Designing an antibody Fv against a Proteiniclasticum Asp/Glu/hydantoin racemase

Target racemase, whose residues carry no prefix: MIAVIAGTPTDTQMGVDLLKKYGRTSRGYFVSKTPMEQSLLQVVYPEKLENLVRQVMTEAKTQGAEVLYVYCNSLAAAVDLKKLAEELSLPLITPLMVYEKMGARYQALGVIAANNQSTHGIERAIQTENPAVHVIGTGMLKLVNAVEERLKPEEILSRYQVEALLGFYQNAGCEAVILGCTHFSYFYDALCKCSPLPVIDPGYEMMRMLP

Starting Fv, with heavy (H:) and light (L:) chains each numbered sequentially: VH: QVQLQESGPGLVAPSQSLSITCTVSGFSLSLYDVNWVRQPPGKGLEWLGMIDHGGFTRYNSALKSRLSISKDNSKSQVFLKMNSLHTDDTARYYCARAENDFPAYWGQGTTVTVSS VL: DIVLTQSPASLSASVGETVTITCRASGNIKNYFAWYQQKQGKSPQLLVYYASNLADGVPSRFSGSGSGTQYSLKINSLQPDDFGSYYCQHNFGLPTFGGGTKLEIK

Modelled complex:
């Protein structure tokens, strides 16, 4: 059984739905009930967050989890997930593994995320194994809002000119673009149909690492 | 059971184009990357390029201007096209499914001879 | 592009011997590195990935090691079935193969 772990019920369900779309069954586990609660845990109560993540991973193992699929950048940044997975003797798959691999594959990358702080964190992860990689990051909170409003994927791409942004990345020398937000899996298929560059969805890449 | 099988023209004249079809079974092309590799007679392996699950391609830098890789997920087929053939393009051509970013499941290959 | 230099180009050994094949990269490839075996008339077979992980079904007498720019494949206690050609490959940037090592029976 695959345990999908994220910050909130919404993000967790998106990871479960992604795996289900590709024929993989999983069970969702979340560490907080709201984005505000998650933010508070990360900033003010980091030890409490670590304990909640341990509890969630332990619950997943008790319920038959064989692999931990952590679909959340902020959890990977705030908690030593590797340590906790080792305590439980469970395989661990995180978005950081994807970013490091993309840094080994490419020399120039575009990154679209919810905000510029996220693009910075992803840039650091990409450059961990290859500091020479050039990264062009774009924070676009309105894309997150459009996904939450359930606009049609094609309408989102048109309204916020995502194809033109990818053209910019291509002209700037980027070899691929990373969708650095869990919400962006929502329009991944539509984007692949019109993108001039390879499109990387970390959740999808993580799914390929599953046994 | 994962299987890949190449089908090509056998003999092609110089300056013409090469087309090879890789037919796969036991896995979905929407989930896995496929690589192309060739081996001239008596020589080593040369990576040609790949197509990822999303349909995007990467190519050997020396051959990029002559190569095109495409696929049809519904037919479970991957296609290699190479233009402007030289006699040096004579080789056995393989397709392979990547595992952990390395070609792991290989077809048996198809020999293409480029000769007048 | 990163160039892989394999050595030796050819190697003769007897059954039961231990051999080592090396591969040097022109730049740091951070263990994005693999070894392949190709027996006469057959397709290549993946032996080792990420420098040291044995592929499924590969006997434990094979082992990979190395980091940075230098990598090795060791074959303990050679068997008759181990003779053939060996290739290294990296996947740091655009993949390339090494030139190969032909392992022949002495």
């Amino acid at each position: 059984m695959i345990a999908v772990i994220a910050g909130t019920p919404t993000d967790t369900q998106m990871g479960v739905d992604l795996l289900k779309k590709y024929g993989r069954t999983s069970r969702g586990y979340f560490v907080s009930k709201t984005p505000m609660e998650q933010s508070l845990l990360q900033v003010v109560y980091p030890e409490k967050l670590e304990n909640l993540v341990r509890q969630v991973m332990t619950e997943a193992k008790t319920q038959g989890a064989e692999v931990l699929y952590v679909y959340c950048n902020s959890l990977a940044a705030a908690v030593d997930l590797k340590k906790l997975a080792e305590e439980l003797s469970l395989p661990l798959i995180t978005p950081l593994m994807v970013y490091e691999k993309m840094g080994a594959r490419y020399q120039a990358l575009g990154v679209i995320a919810a905000n510029n702080q996220s693009t910075h964190g992803i840039e650091r992860a990409i450059q961990t194994e290859n500091p020479a990689v050039h990264v062009i990051g774009t924070g676009m909170l309105k894309l997150v809002n459009a996904v939450e409003e359930r606009l049609k994927p094609e309408e989102i791409l048109s309204r916020y000119q995502v194809e033109a942004l990818l053209g910019f990345y291509q002209n700037a020398g980027c070899e691929a673009v990373i969708l650095g937000c869990t919400h962006f899996s929502y329009f991944y298929d539509a984007l692949c149909k019109c993108s001039p560059l390879p499109v990387i969805d970390p959740g999808y890449e993580m799914m390929r690492m599953l046994p | 059971q994962v299987q890949l099988q190449e089908s090509g023209p056998g003999l092609v004249a110089p300056s013409q184009s090469l087309s090879i079809t890789c037919t796969v079974s036991g896995f979905s092309l929407s989930l896995y990357d496929v690589n192309w590799v060739r081996q001239p007679p008596g020589k080593g392996l040369e990576w040609l390029g790949m197509i990822d699950h999303g349909g995007f391609t990467r190519y050997n830098s020396a051959l990029k201007s002559r190569l095109s890789i495409s696929k049809d997920n519904s037919k479970s087929q991957v296609f290699l096209k190479m233009n402007s053939l030289h006699t040096d393009d004579t080789a056995r051509y393989y397709c392979a499914r990547a595992e952990n970013d390395f070609p792991a499941y290989w077809g048996q290959g198809t020999t293409v001879t480029v000769s007048s | 592009d990163i160039v892989l230099t394999q050595s030796p180009a050819s190697l003769s050994a007897s059954v039961g011997e231990t051999v080592t094949i090396t591969c040097r990269a022109s730049g740091n490839i951070k263990n994005y590195f693999a070894w392949y075996q190709q027996k006469q008339g057959k397709s290549p077979q993946l032996l080792v990935y990420y420098a040291s992980n044995l592929a499924d079904g590969v006997p434990s007498r094979f082992s990979g090691s190395g980091s940075g720019t230098q990598y090795s494949l060791k074959i303990n206690s050679l068997q008759p079935d181990d003779f053939g050609s060996y290739y290294c490959q990296h996947n740091f940037g655009l993949p390339t193969f090494g030139g190969g090592t032909k392992l022949e029976i002495k």

Every structure and binding outcome here is a computational prediction, not a measurement.

1. What does H:F56->Y do in CDR-H2? Prediction: the variant is a much poorer predicted binder than the starting design, which remains the incumbent. H:F56 rests against a largely nonpolar patch made of C192, S195, L197, P198 and V199. With tyrosine, the complex cannot be modelled reliably. The added hydroxyl may lack room or a hydrogen-bond partner there.

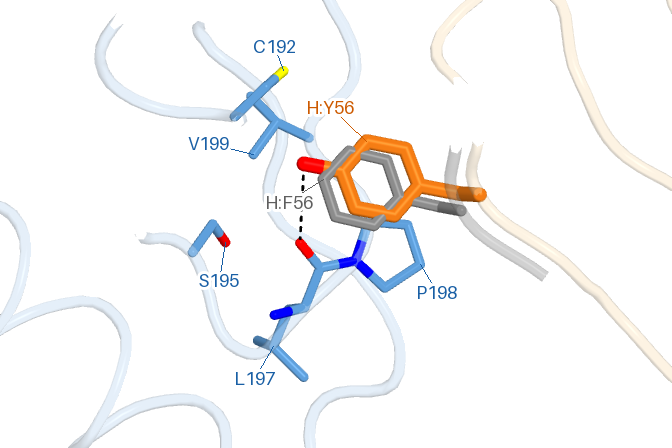
H:F56->Y beside C192, S195 and L197 to V199, with the old side chain gray, the new one orange and target residues blue. The close-ups each come from a single predicted structure, whose polar contacts are dashed; the description keeps to bonds found in a majority of the models.

2. How does the small, polar side chain of H:F56->S fare? Prediction: it makes a poorer predicted binder. No dependable binding geometry emerges. Serine is presumably too short and polar to cover the surface that the ring covers, so phenylalanine stays.

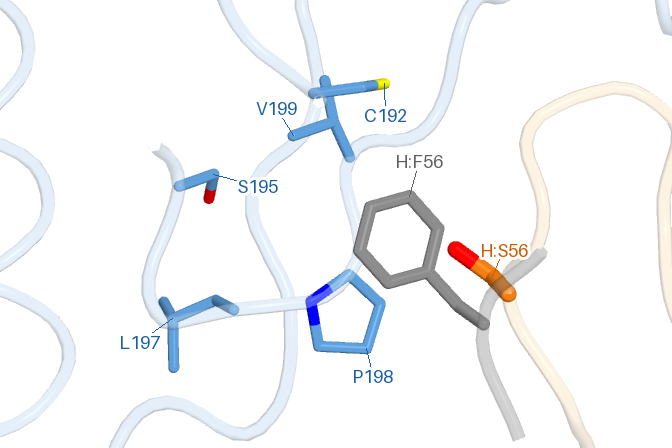
H:F56->S with C192, S195, L197, P198 and V199.

3. What about H:F56->V, which is small but hydrophobic? Prediction: this is a much poorer predicted binder than the incumbent. Its placement on the target is again uncertain. Hydrophobicity alone seems insufficient, since valine has neither the reach nor the flat face of the ring.

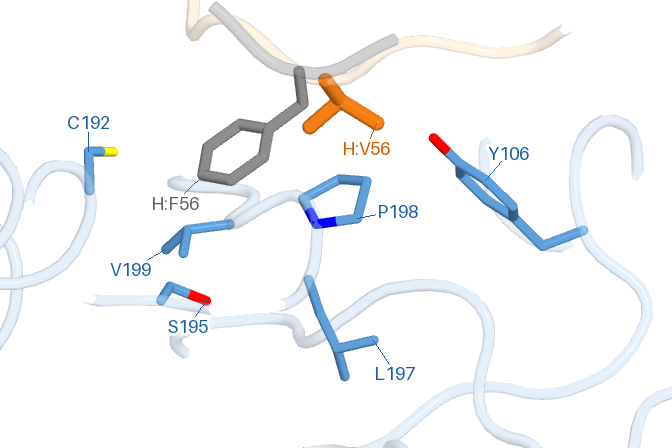
H:F56->V laid onto the earlier pose, near Y106, C192, S195 and L197 to V199.

4. What follows from adding a methyl group to CDR-H2 with H:G54->A? Prediction: the variant is a much better predicted binder and becomes the incumbent. Glycine only grazes Y188 and C192, whereas alanine sits against C192. The methyl probably fills a small gap, and it may also steady the loop by limiting backbone freedom.

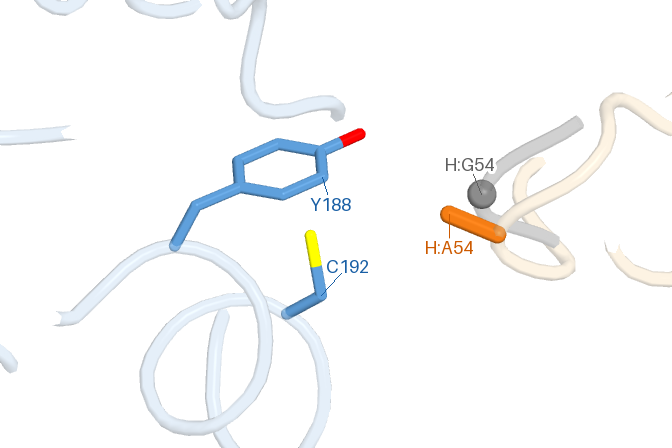
H:G54->A next to Y188 and C192.

5. How does the target respond to L:K30->W in CDR-L1? Prediction: a much poorer predicted binder results, so lysine is retained. L:K30 lies against E129, while the tryptophan variant has no trustworthy pose. A flexible, positive side chain plausibly suits this acidic neighbor better than a bulky ring, although no salt bridge is modelled.

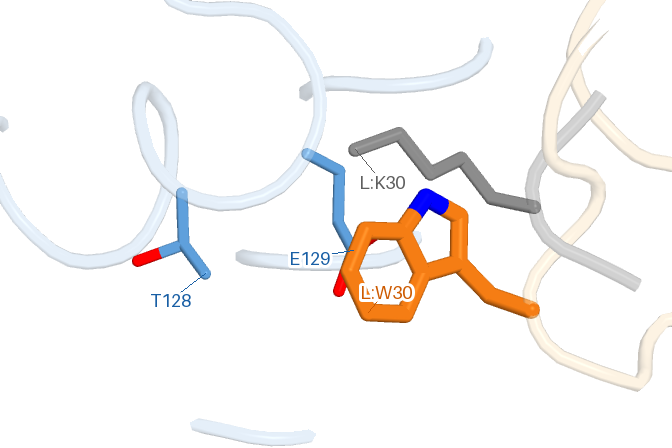
L:K30->W near T128 and E129.

6. With H:A54 in place, what does H:F56->N do? Prediction: the incumbent stands, as this is a poorer predicted binder. Phenylalanine here touches C192, L197 and P198, but asparagine keeps only P198. A new contact between H:H53 and R208 apparently cannot make up for the lost nonpolar coverage.

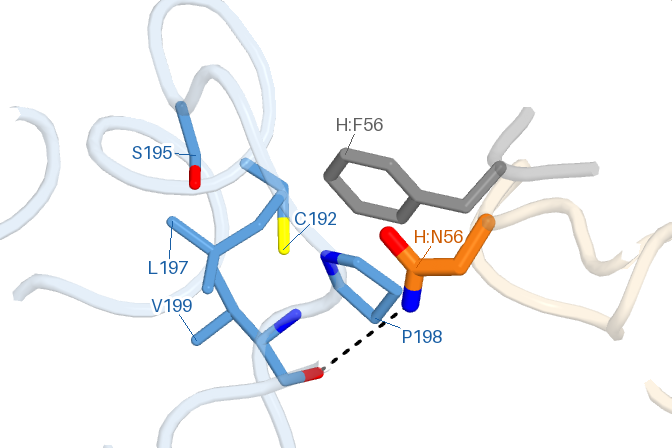
H:F56->N with C192, S195, L197, P198 and V199.

7. What happens when H:L31->I moves a side-chain branch in CDR-H1? Prediction: the swap yields a better predicted binder, the new incumbent. Isoleucine preserves leucine's contact with Y22 and its backbone hydrogen bond to Y204, and adds a backbone hydrogen bond to R208. H:Y32 also comes to rest against R208, while H:D33 loses its salt bridge to that arginine. Branching nearer the backbone may reseat the loop in a way that outweighs this loss.

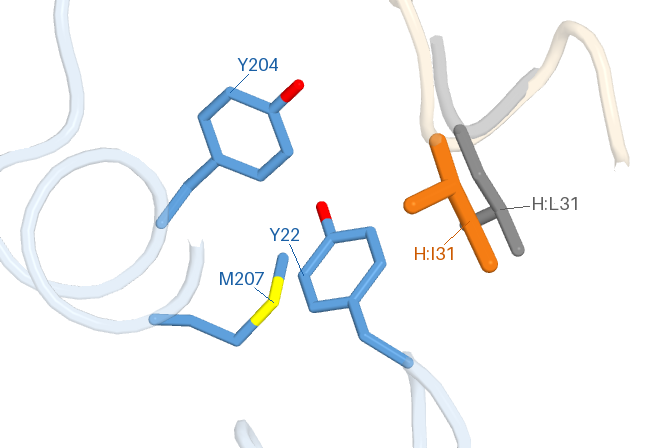
H:L31->I among Y22, Y204 and M207.

8. What does a negative charge in CDR-H3 bring, through H:A98->D? Prediction: this variant is a better predicted binder and takes over as the incumbent. Both alanine and aspartate merely brush R208, and the contact gained is elsewhere, between L:Y32 and E129. Longer-range attraction to the arginine could help, but the contacts do not clearly explain the result.

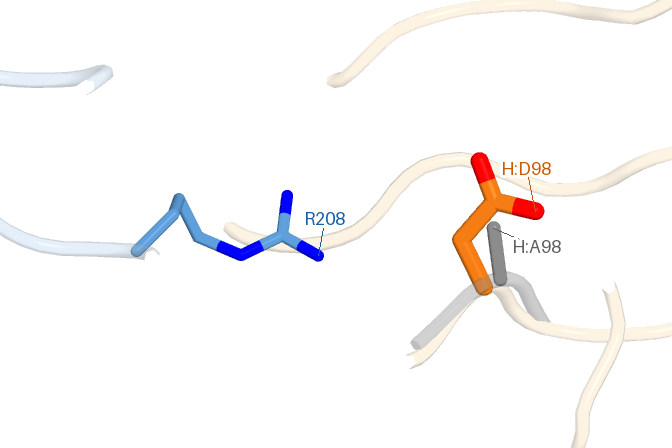
H:A98->D near R208.

9. How does an acid fare in CDR-H2, with H:F56->E? Prediction: it gives a much poorer predicted binder and is dropped. The ring's contacts with the patch from C192 to V199 give way to a complex that cannot be placed with confidence. A carboxylate would probably pay to shed water here, with no positive partner in the patch.

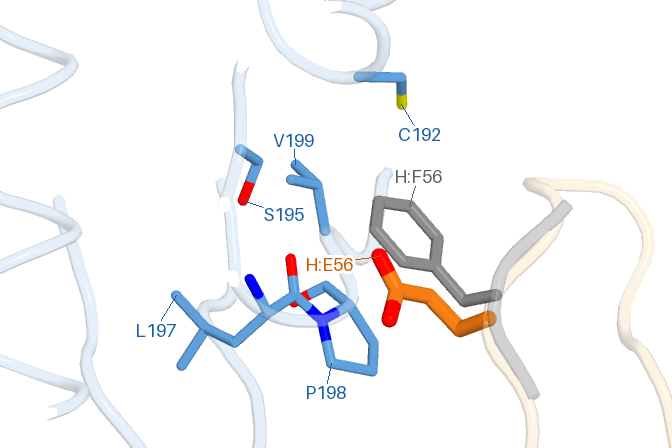
H:F56->E laid onto the earlier pose, by C192, S195 and L197 to V199.

10. What comes of a larger side chain in H:A54->L? Prediction: the variant is a much poorer predicted binder, and alanine stays. In the incumbent, H:A54 lies only lightly against Y188 and C192. Leucine reaches P198, but H:F56 loses C192, H:H53 loses its hydrogen bond to Y188, and H:Y32 leaves R208. R208 does gain a salt bridge with H:D33 and a hydrogen bond with H:H53. The site appears to have room for a methyl, while leucine displaces its neighbors.

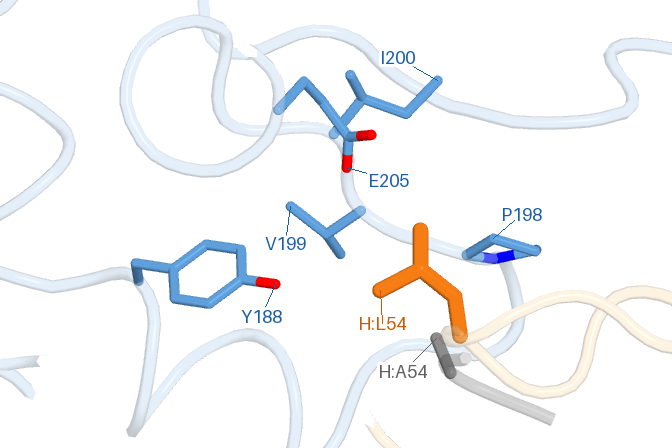
H:A54->L with the old binder laid onto the new pose, near Y188, P198 to I200 and E205.

11. What does lengthening an acid in CDR-H1 do, as in H:D33->E? Prediction: it leaves a poorer predicted binder than the incumbent. Aspartate just skims Y204, whereas glutamate leans on R208 and forms a salt bridge with it. H:D98 also pairs with R208, H:H53 meets Y22, and H:N100 hydrogen-bonds to the backbone of L210. However, H:Y32 loses its contact with R208, H:D101 its packing against K101, and L:Y32 its contact with A104. The new salt bridges seem to cost too much fit elsewhere, so aspartate is kept.

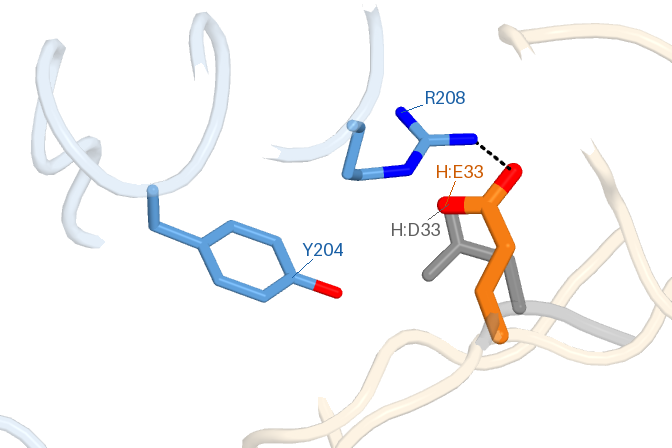
H:D33->E beside Y204 and R208.

12. What if H:R58->K trades one positive residue for another in CDR-H2? Prediction: the outcome is a much poorer predicted binder, and arginine remains. H:R58 lies against R105 despite their like charges, but lysine makes no lasting contact with the target. Packing is also lost between H:D101 and K101, L:Y32 and E129, and L:F92 and N130. Flat guanidinium groups can stack on each other, which may be what lysine cannot reproduce.

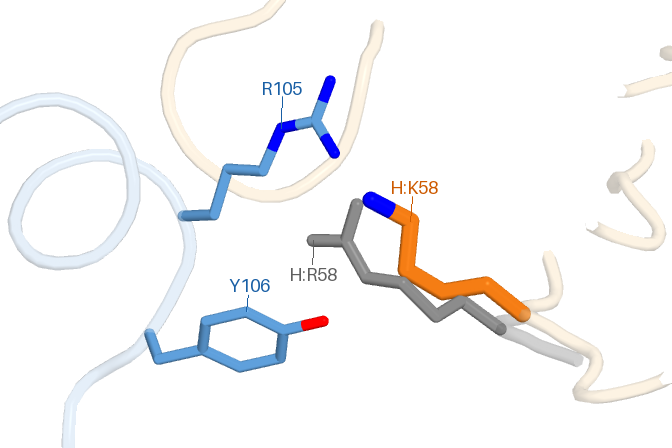
H:R58->K near R105 and Y106.

13. How does L:G93->D play out in CDR-L3? Prediction: this swap produces a much poorer predicted binder and is set aside. The glycine backbone hydrogen-bonds to the backbone of A104, and with aspartate no reliable pose is found. Such a close approach may leave no room for a side chain, or may need a conformation that favors glycine.

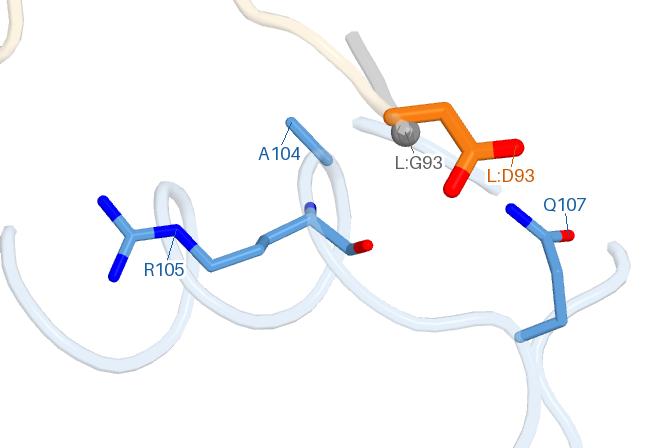
L:G93->D laid onto the earlier pose, near A104, R105 and Q107.

14. What does a sizeable aliphatic side chain do, in H:F56->L? Prediction: leucine makes a much poorer predicted binder, leaving the incumbent unchanged. Phenylalanine spans the patch from C192 to V199, whereas the leucine variant's position is uncertain. Taken with the other swaps here, this suggests that the patch favors a flat ring without a polar tip.

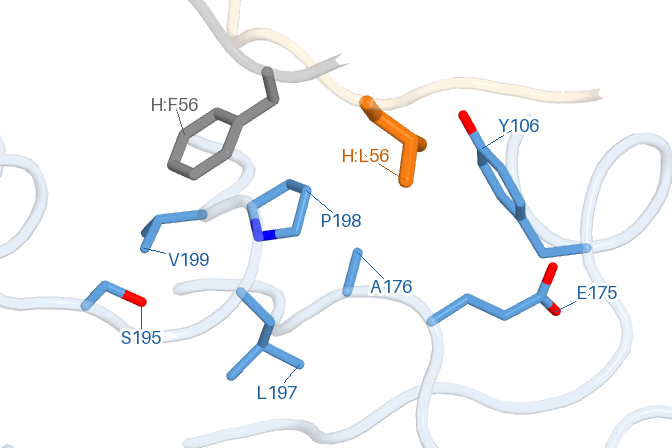
H:F56->L with target residues including Y106, S195 and L197 to V199.

15. What happens when H:D101->I puts a hydrophobic residue in CDR-H3? Prediction: the variant is a much poorer predicted binder and is not kept. Aspartate rests against K101 and forms salt bridges with K101 and R105. Isoleucine instead touches R208 and M209, while L:Y32 loses A104 and E129 and L:F92 loses N130. New contacts from H:D33 to Y204, H:H53 to Y188 and H:N100 to the L210 backbone do not compensate. Without its charged anchor, the Fv appears to shift.

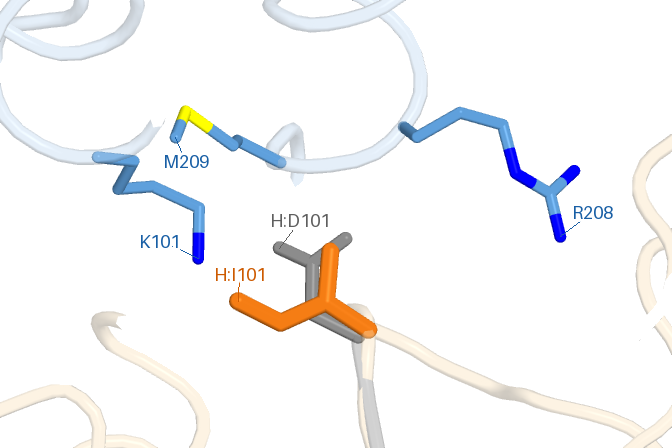
H:D101->I with the old binder laid onto the new pose, showing K101, R208 and M209.

The best design overall carries H:G54->A + H:L31->I + H:A98->D. It is a much better predicted binder than the start, with a confidently modelled interface.

Final sequence: VH: QVQLQESGPGLVAPSQSLSITCTVSGFSLSIYDVNWVRQPPGKGLEWLGMIDHAGFTRYNSALKSRLSISKDNSKSQVFLKMNSLHTDDTARYYCARDENDFPAYWGQGTTVTVSS VL: DIVLTQSPASLSASVGETVTITCRASGNIKNYFAWYQQKQGKSPQLLVYYASNLADGVPSRFSGSGSGTQYSLKINSLQPDDFGSYYCQHNFGLPTFGGGTKLEIK

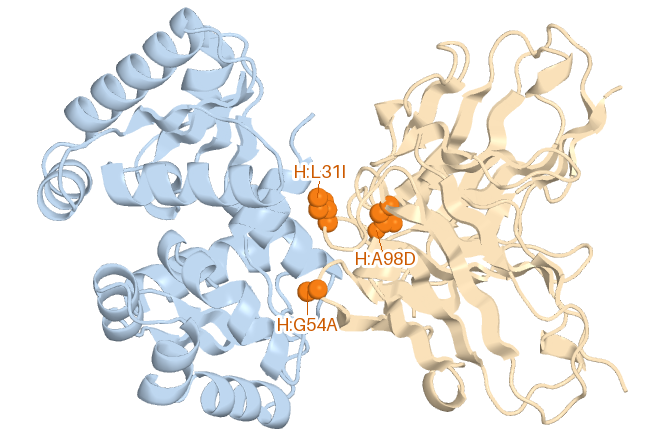
The final complex, with the target pale blue, the binder pale orange and side chains that differ from the start as orange spheres.

What does this target want from a binder? The predictions favor phenylalanine at H:56 over the patch from C192 to V199, with a small alanine nearby at H:54. Around Y22, Y188, Y204 and R208, they favor hydrophobic H:I31 and aspartate at H:33 and H:98, alongside the untested H:Y32 and hydrogen-bonding H:H53. K101 and R105 are best met by acidic H:D101, with H:R58 lying against R105. On the light chain, L:K30 meets E129, glycine at L:93 bonds to the A104 backbone, and the untested aromatics L:Y32 and L:F92 cover A104 and its surroundings.

The predictions disfavor every replacement tried at H:56, added bulk at L:30 or L:93, leucine at H:54, lysine at H:58 and a hydrophobic residue in place of H:D101. They also caution against gaining salt bridges to R208 at the expense of packing elsewhere.